Designing a minibinder against a Zierdtviridae tail terminator

The target is the tail terminator from unclassified Zierdtviridae.

Target sequence: MSEWHGAPYPDFEKVVGTLLRPLVAYDEHIGNFLVAGYDQIAATMEEGTPFITILKRGGPIDPDDFTAYPLIEVSCWGKSRPVAVKAETDVLGLMMSAAATEVDGALIDSVEDLTGSEEVNLENPDDRCVTRMFRLGFRPQYPD

Starting binder sequence: HSSPELPQEEFERVMAEVERVLKDDKDAKKAGRLLTKFQEENKDRLNDEQIDILKQLFIAIFKLAAEQKQ

Predicted starting complex, target first:
């Protein structure tokens, strides 16, 4: 009985990180939310450039063809709300253009924008993080 | 058999300490480091609700840090 997760699939968060890398000033300004630390995000805020966090929130594998459909949460952090919103707009453009392209040697089969822009607190003009959820498709990569 | 999940009481105790450092000590850097350390130590044990709480605390920490730079 073969395992359903992980083995023939790329690191989804790394692939998305590579795709979105051009939107940040430095490699340190993009990464997994659960690993991103205060000092890295705070330094970005001091510089006035965006920080992008990426988090896999699950997602099924199709039992018939084993296409993985990870749910990817992308959050854009900025010194100000306009910086965060501009970054999120650029994320949307890159993500929606990525279908049928190859990133880090992985073919991105599909990209679906699941939610519109969600600010963490829309009633506070100082809110500096905006979040969007995508569903990507990755077919398994078998040897031979 | 025992679950590897983080007990809710332990989660709440740590979040209260972060909030105390943020609100009482007004020390955004220390609060941020405490929260980051907790996040790194427990990333495989957090449910979606707990992850959302951590994110809100980071936002609060960054807001305080920005206010103190004025």

All structures here are predicted, and every binding outcome is computed from their interfaces rather than measured.

What does I51->W/F62->Y do to the starting binder, the first baseline? Both residues sit on helix 3, where I51 rests against target F33 and F62 lies among target Y38, I41, A42, M45 and W77. Computed binding goes down sharply. The variant has no reliable pose, so its contacts are unknown. Extra bulk at 51 or a hydroxyl in the largely nonpolar patch around 62 could be responsible.

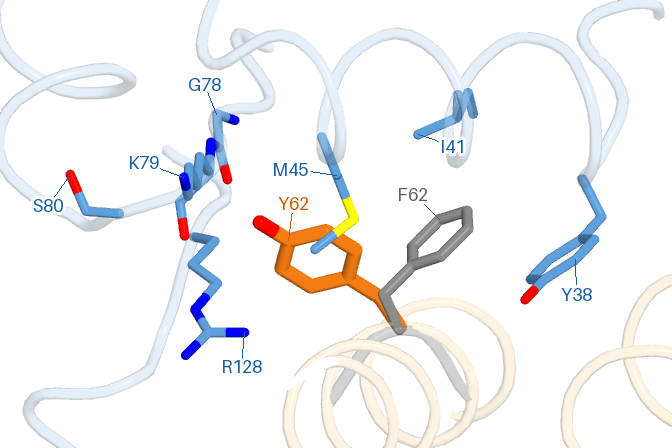
Binder F62->Y is overlaid on the baseline pose, with the old side chain gray, the new one orange, and target residues including Y38, I41 and M45 blue. Only one of the repeated predictions is pictured each time, with dashes for its possible hydrogen bonds; the text follows the consensus of the predictions, so the two can differ.

How does K55->T/F62->A fare? Binder K55, on helix 3, lies against target F33 and W77, forms a salt bridge with E73 and hydrogen bonds to S75 and T131, while binder F62 fills the nonpolar patch. The predicted effect is strongly negative. No dependable pose emerges, but both replacements are probably too short to reach the old partners.

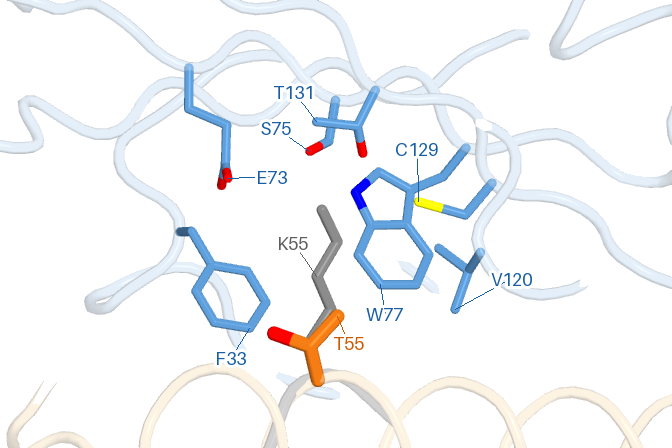
Binder K55->T is overlaid on the baseline pose near target E73, S75, W77 and T131.

What about K43->R/K55->P? Binder K43 sits in a loop and only grazes target L34 and V35, whereas K55 holds the polar network around target E73. This pair is expected to hurt badly, and the binder cannot be placed with confidence. Proline lacks lysine's charged tip and tends to disrupt helices, making it the likelier cause.

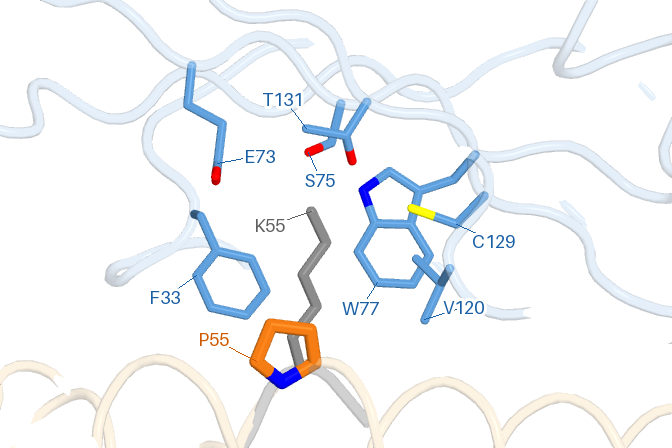
Binder K55->P appears on the baseline pose beside target F33, E73 and W77.

Which way does Q39->V/I51->M move the prediction? Binder Q39, on helix 2, brushes target F33, L34 and A36, and binder I51 leans on target F33. Computed binding falls steeply, leaving no trustworthy pose. Valine branches close to the backbone and suits helices poorly, although the altered shape at 51 may matter just as much.

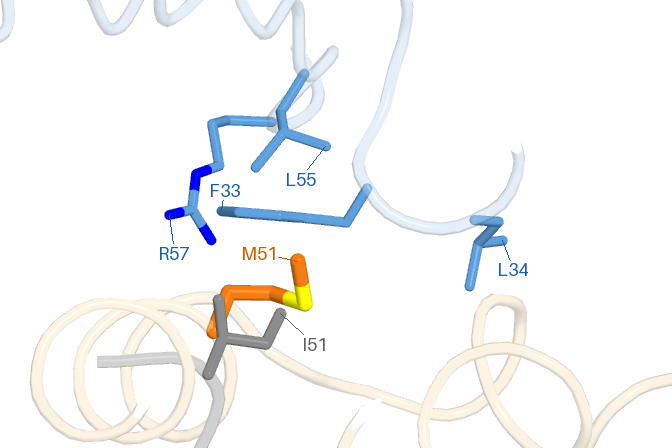
Binder I51->M is shown with target F33, L34, L55 and R57.

What follows from I61->M/A66->L on helix 3? Binder I61 contacts target Y38, and the small binder A66 scarcely reaches target R128. The predicted effect is negative. With the pose uncertain, no contacts explain the result, and either change could account for it.

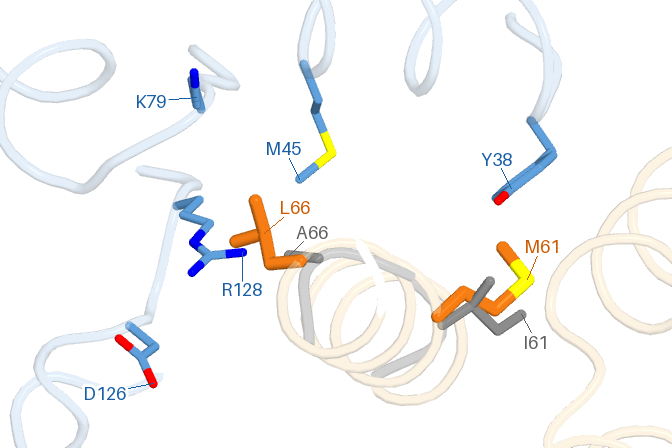
Binder I61->M/A66->L is laid onto the baseline pose near target Y38, M45, K79 and R128.

Does K29->F alone make a difference? Binder K29, on helix 2, lies against target Y38. The change is expected to hurt, and it yields no reliable placement. Two aromatic rings can pack well together, but a flexible lysine may fit beside this tyrosine in a way that a rigid ring cannot.

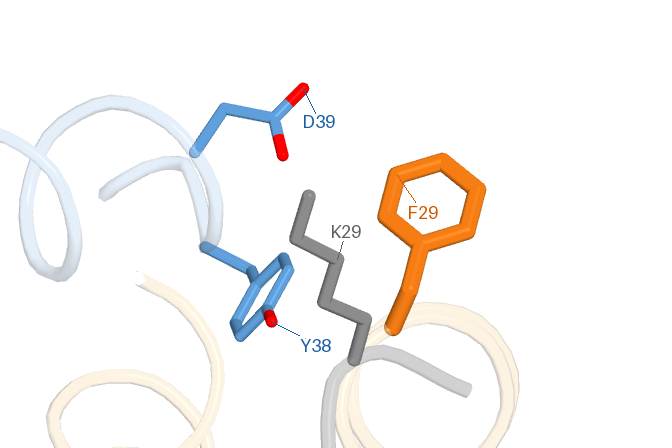
Binder K29->F is shown next to target Y38 and D39.

How does helix 2 take A28->I/Q39->I? Binder A28 has only a glancing contact with target Y38, as binder Q39 does with target F33, L34 and A36. Computed binding goes down. The pose is too doubtful to show why, though isoleucine, like the earlier valine, may put bulk too close to the backbone at 39.

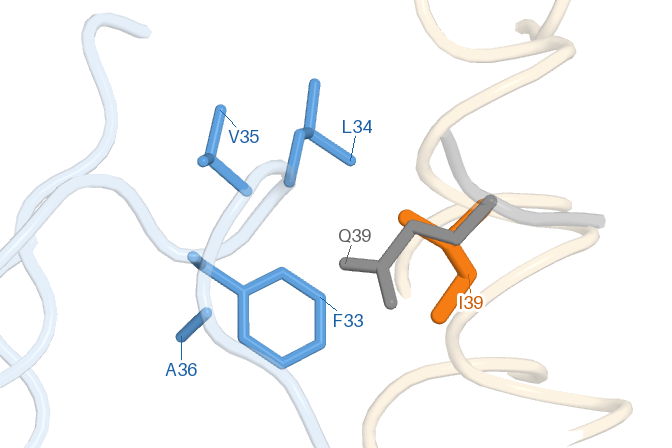
Binder Q39->I is overlaid on the baseline pose beside target F33, L34, V35 and A36.

What happens with K43->M/F62->R? Binder K43 skims target L34 and V35, while binder F62 sits in the patch that includes target I41, M45 and W77. The effect is predicted to be large and negative, with no credible pose. Burying a charged arginine among nonpolar side chains is a plausible cost, though the loop change is not tested separately.

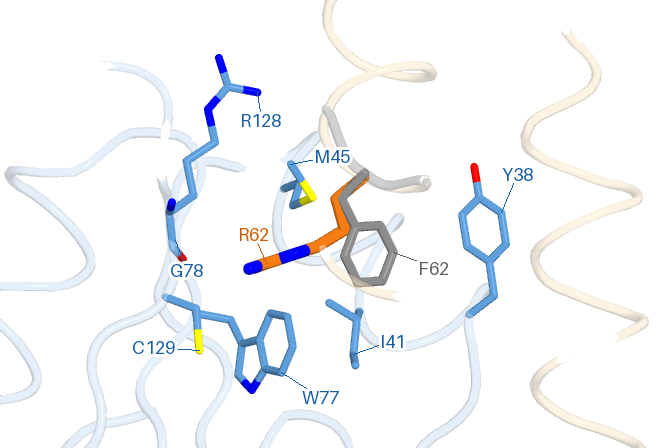
Binder F62->R appears on the baseline pose among target Y38, I41, M45, W77 and R128.

Where does D52->W/I61->V lead? On helix 3, binder D52 makes marginal contact with target R57, and binder I61 rests on target Y38. The pair is expected to hurt. Its contacts cannot be read reliably, but it removes a negative charge near an arginine and shortens a packing side chain, and either could be costly.

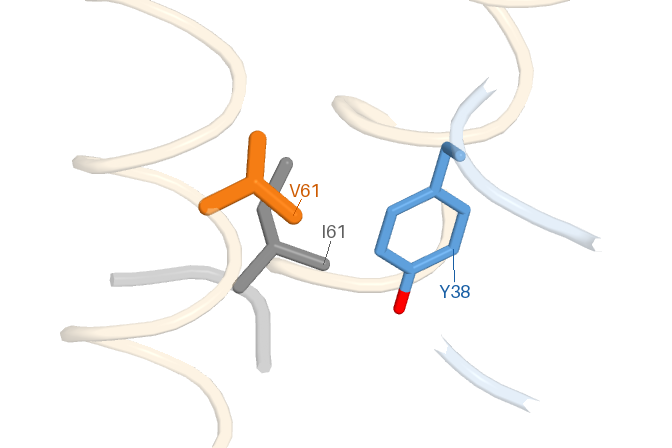
Binder I61->V is shown with target Y38.

What does Q39->M do by itself? The baseline is still the starting binder, whose Q39 lightly touches target F33, L34 and A36. Computed binding goes up sharply, and this variant becomes the baseline. M39 packs against target F33 and L34, although binder F62 loses its contact with target A42. A long, unbranched, nonpolar side chain seems to suit this target loop better than polar glutamine does. The earlier valine and isoleucine variants, though each carries a second change, suggest that nonpolar character alone is not enough.

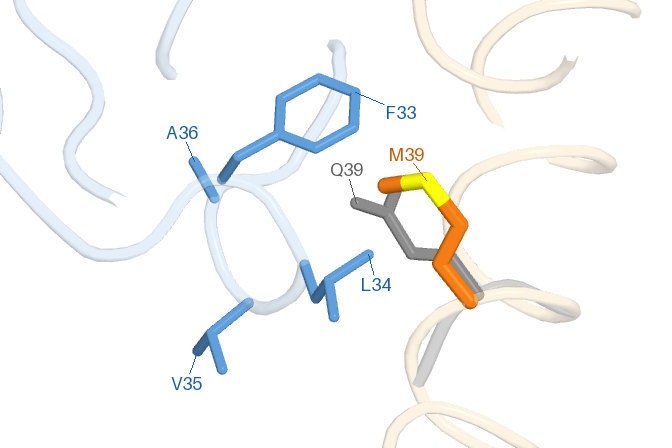
Binder Q39->M is shown beside target F33, L34, V35 and A36.

How does F58->I/A66->L compare with the new baseline? There, on helix 3, binder F58 lies against target F33, Y38 and W77, and binder A66 contacts target R128. The predicted effect is strongly negative, and no dependable pose results. Removing a ring from an aromatic cluster is a reasonable explanation, but leucine at 66 also appears in an earlier losing variant and may contribute.

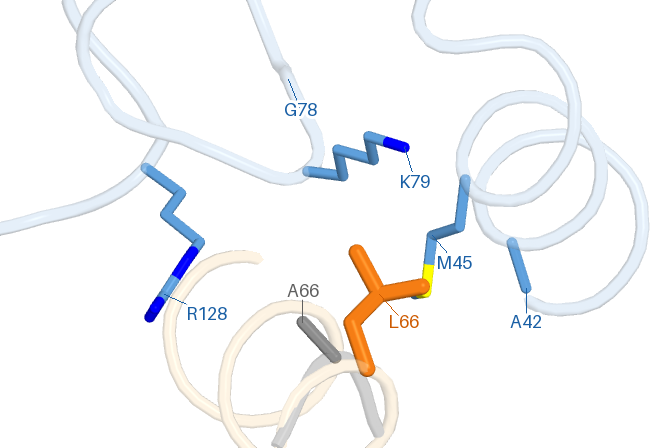
Binder A66->L is laid onto the baseline pose near target A42, M45, K79 and R128.

What comes of I51->A/F58->V? Binder I51 now touches target L34 and L55, while binder F58 meets the aromatic cluster. Computed binding drops a long way. The variant cannot be placed reliably, but shrinking both side chains probably leaves gaps along the contact face of helix 3.

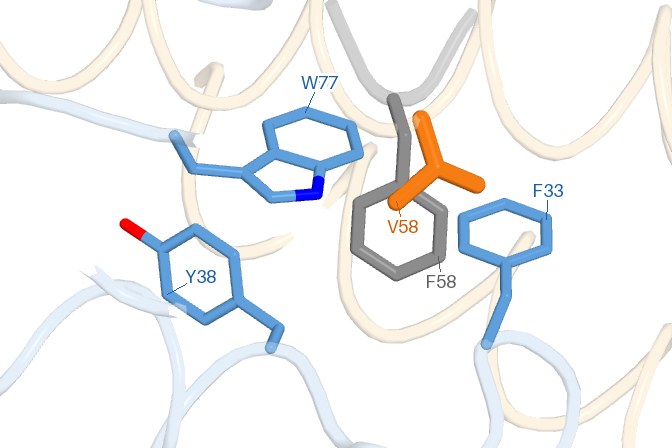
Binder F58->V is overlaid on the baseline pose among target F33, Y38 and W77.

And what of F58->W alone? The binder's phenylalanine has target F33, Y38 and W77 as its partners. This change is expected to hurt greatly. W58 keeps those partners and adds target I41, while binder K43 loses its packing against target L34. These contacts do not readily explain so large a drop. The bigger ring may crowd the cluster, which, together with the smaller replacements, suggests that phenylalanine is close to the size this spot accepts.

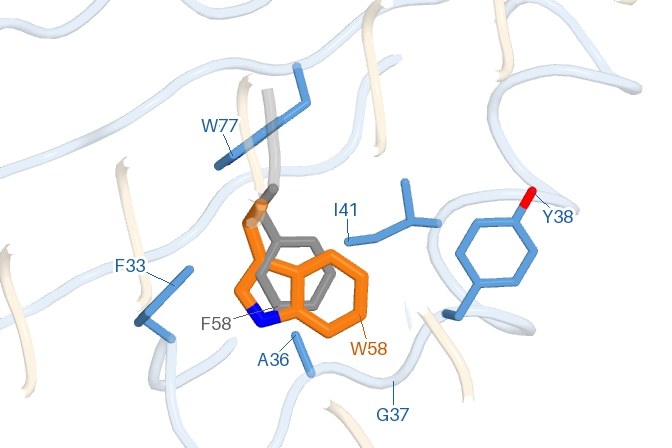
Binder F58->W is shown with target F33, Y38, I41 and W77.

What is the effect of R33->H/K63->N? Binder R33, on helix 2, forms a salt bridge with target D39, and binder K63, on helix 3, just brushes target R128. The predicted effect is positive, and both changes join the baseline. H33 trades the salt bridge for a hydrogen bond to target D39 and packs against Y38 and D39. Binder N63 hydrogen bonds to target D127 and the backbone of R128. Compact polar groups may fit these spots better than long, positively charged ones, though neither change can be credited alone.

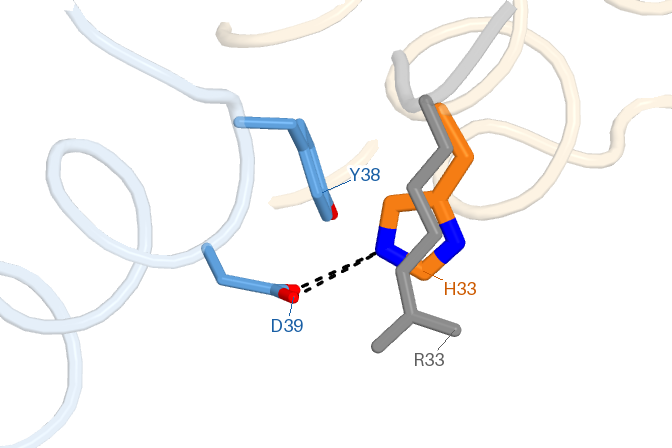
Binder R33->H is shown beside target Y38 and D39.

How does the baseline respond to M39->S? Binder M39 lies against target F33 and L34. Computed binding goes down by a wide margin. S39 keeps only target L34, and the pose shifts. Binder T36, D48 and I51 gain contacts with target V35, the G58 backbone and L55, respectively, but binder H33 loses its hold on target Y38 and D39. Methionine's reach therefore seems to help position helix 2 as a whole.

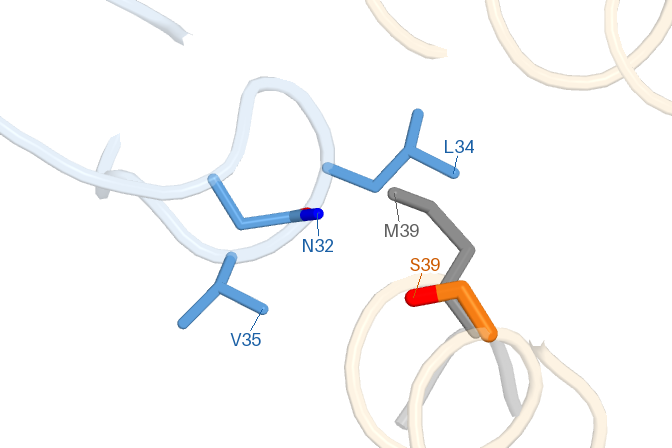
Binder M39->S is shown near target N32, L34 and V35, with the baseline binder laid onto the variant's pose.

What does F62->M/A66->M bring? In the current baseline, binder F62 touches target I41, M45, W77, G78 and R128, and binder A66 touches target M45 and R128. The pair is expected to help, and it is carried forward. M62 settles against target Y38, I41, A42, M45 and W77, while M66 spans target A42, M45, E46, K79 and R128. Binder K55 gains packing with target E73, binder K69 moves from target M45 to E46, and binder A65 loses target M45. Flexible, nonpolar methionines may follow the target helix better than the other side chains tried here, but their separate shares are unknown.

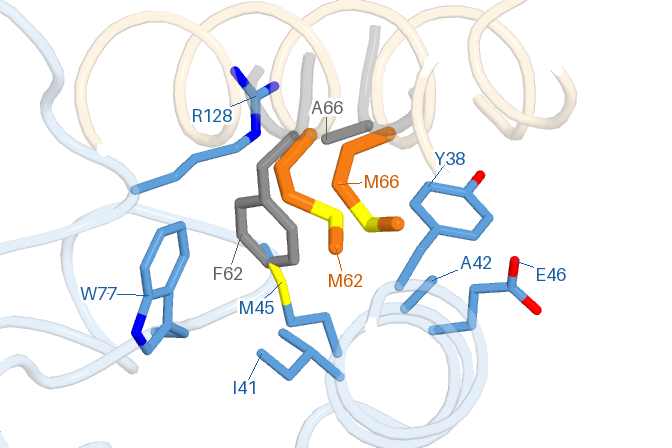
Binder F62->M/A66->M is shown with target Y38, I41, A42, M45, E46, W77 and R128.

How does L54->F turn out? Binder L54, on helix 3, is only faintly in contact with target F33 and L34. A large negative effect is predicted. F54 reaches target F33, but binder M39 loses that same partner, and binder K55 loses its packing against target E73. The new ring may be displacing a more useful methionine contact.

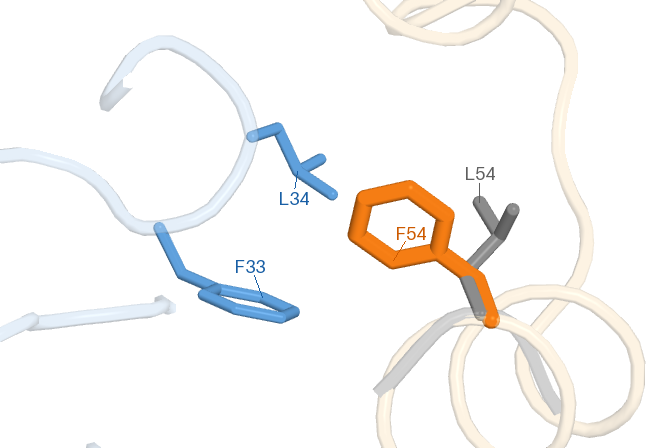
Binder L54->F is shown next to target F33 and L34.

What results from L46->F/E67->D? Binder L46, in the loop, grazes target L34, and binder E67, on helix 3, hardly meets target R128. Computed binding goes up, and both changes are kept. F46 rests on target L34, and D67 forms a salt bridge with target R128. Binder T36 and I51 gain packing with target Y38 and L55, respectively, and binder E40 gains a backbone-to-backbone hydrogen bond with target L34. Binder K55, A65 and M66 lose packing with target E73, Y38 and A42, in that order. Better coverage of the target loop, a better placed negative charge, or both could underlie the gain.

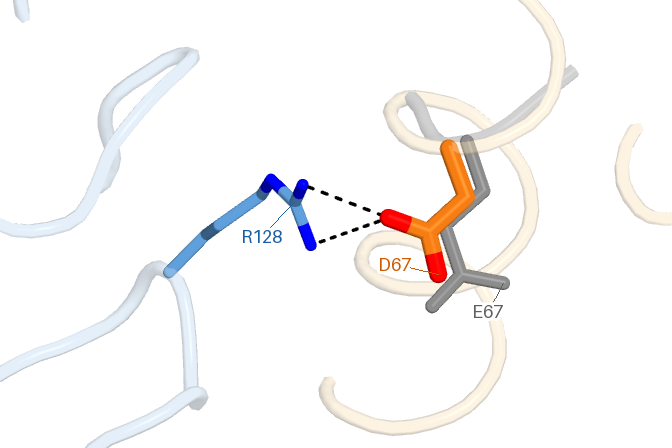
Binder E67->D is shown with target R128.

The best design overall carries R33->H/Q39->M/L46->F/F62->M/K63->N/A66->M/E67->D. Its computed binding is far above that of the start, and its interface is predicted with confidence.

Final binder sequence: HSSPELPQEEFERVMAEVERVLKDDKDAKKAGHLLTKFMEENKDRFNDEQIDILKQLFIAIMNLAMDQKQ

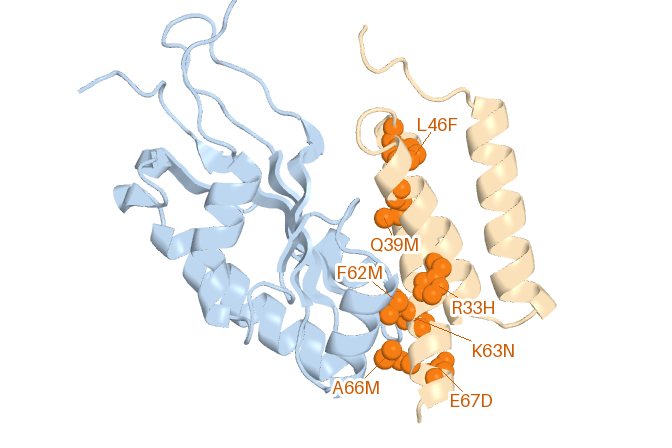
The whole final complex shows the target in pale blue and the binder in pale orange, with side chains that differ from the start as orange spheres.

The predictions favor a binder whose helix 3 covers the target's aromatic F33, Y38 and W77 and the nearby I41 and M45. On the binder, this means phenylalanine at 58, isoleucines at 51, 59 and 61, and flexible methionines at 62 and 66, which are supported as a pair. The clearest single gain comes from methionine at binder position 39, reaching target F33 and L34, with binder F46 also covering L34.

Around this core, the favored design matches the target's polar groups. Binder K55 pairs with target E73, S75 and T131, and binder H33 and N63 hydrogen bond to target D39 and D127, respectively. Binder D48 and D52 meet target R57, binder D67 meets target R128, and binder K69 meets target E46.

The predictions argue against serine at binder position 39, tryptophan at 58, and phenylalanine at 29 or 54. With less certainty, because the changes come in pairs, they also disfavor valine or isoleucine at 39 or 58, replacing K55, I51 or I61, leucine at 66, and a tiny, charged or hydroxyl-bearing side chain at 62.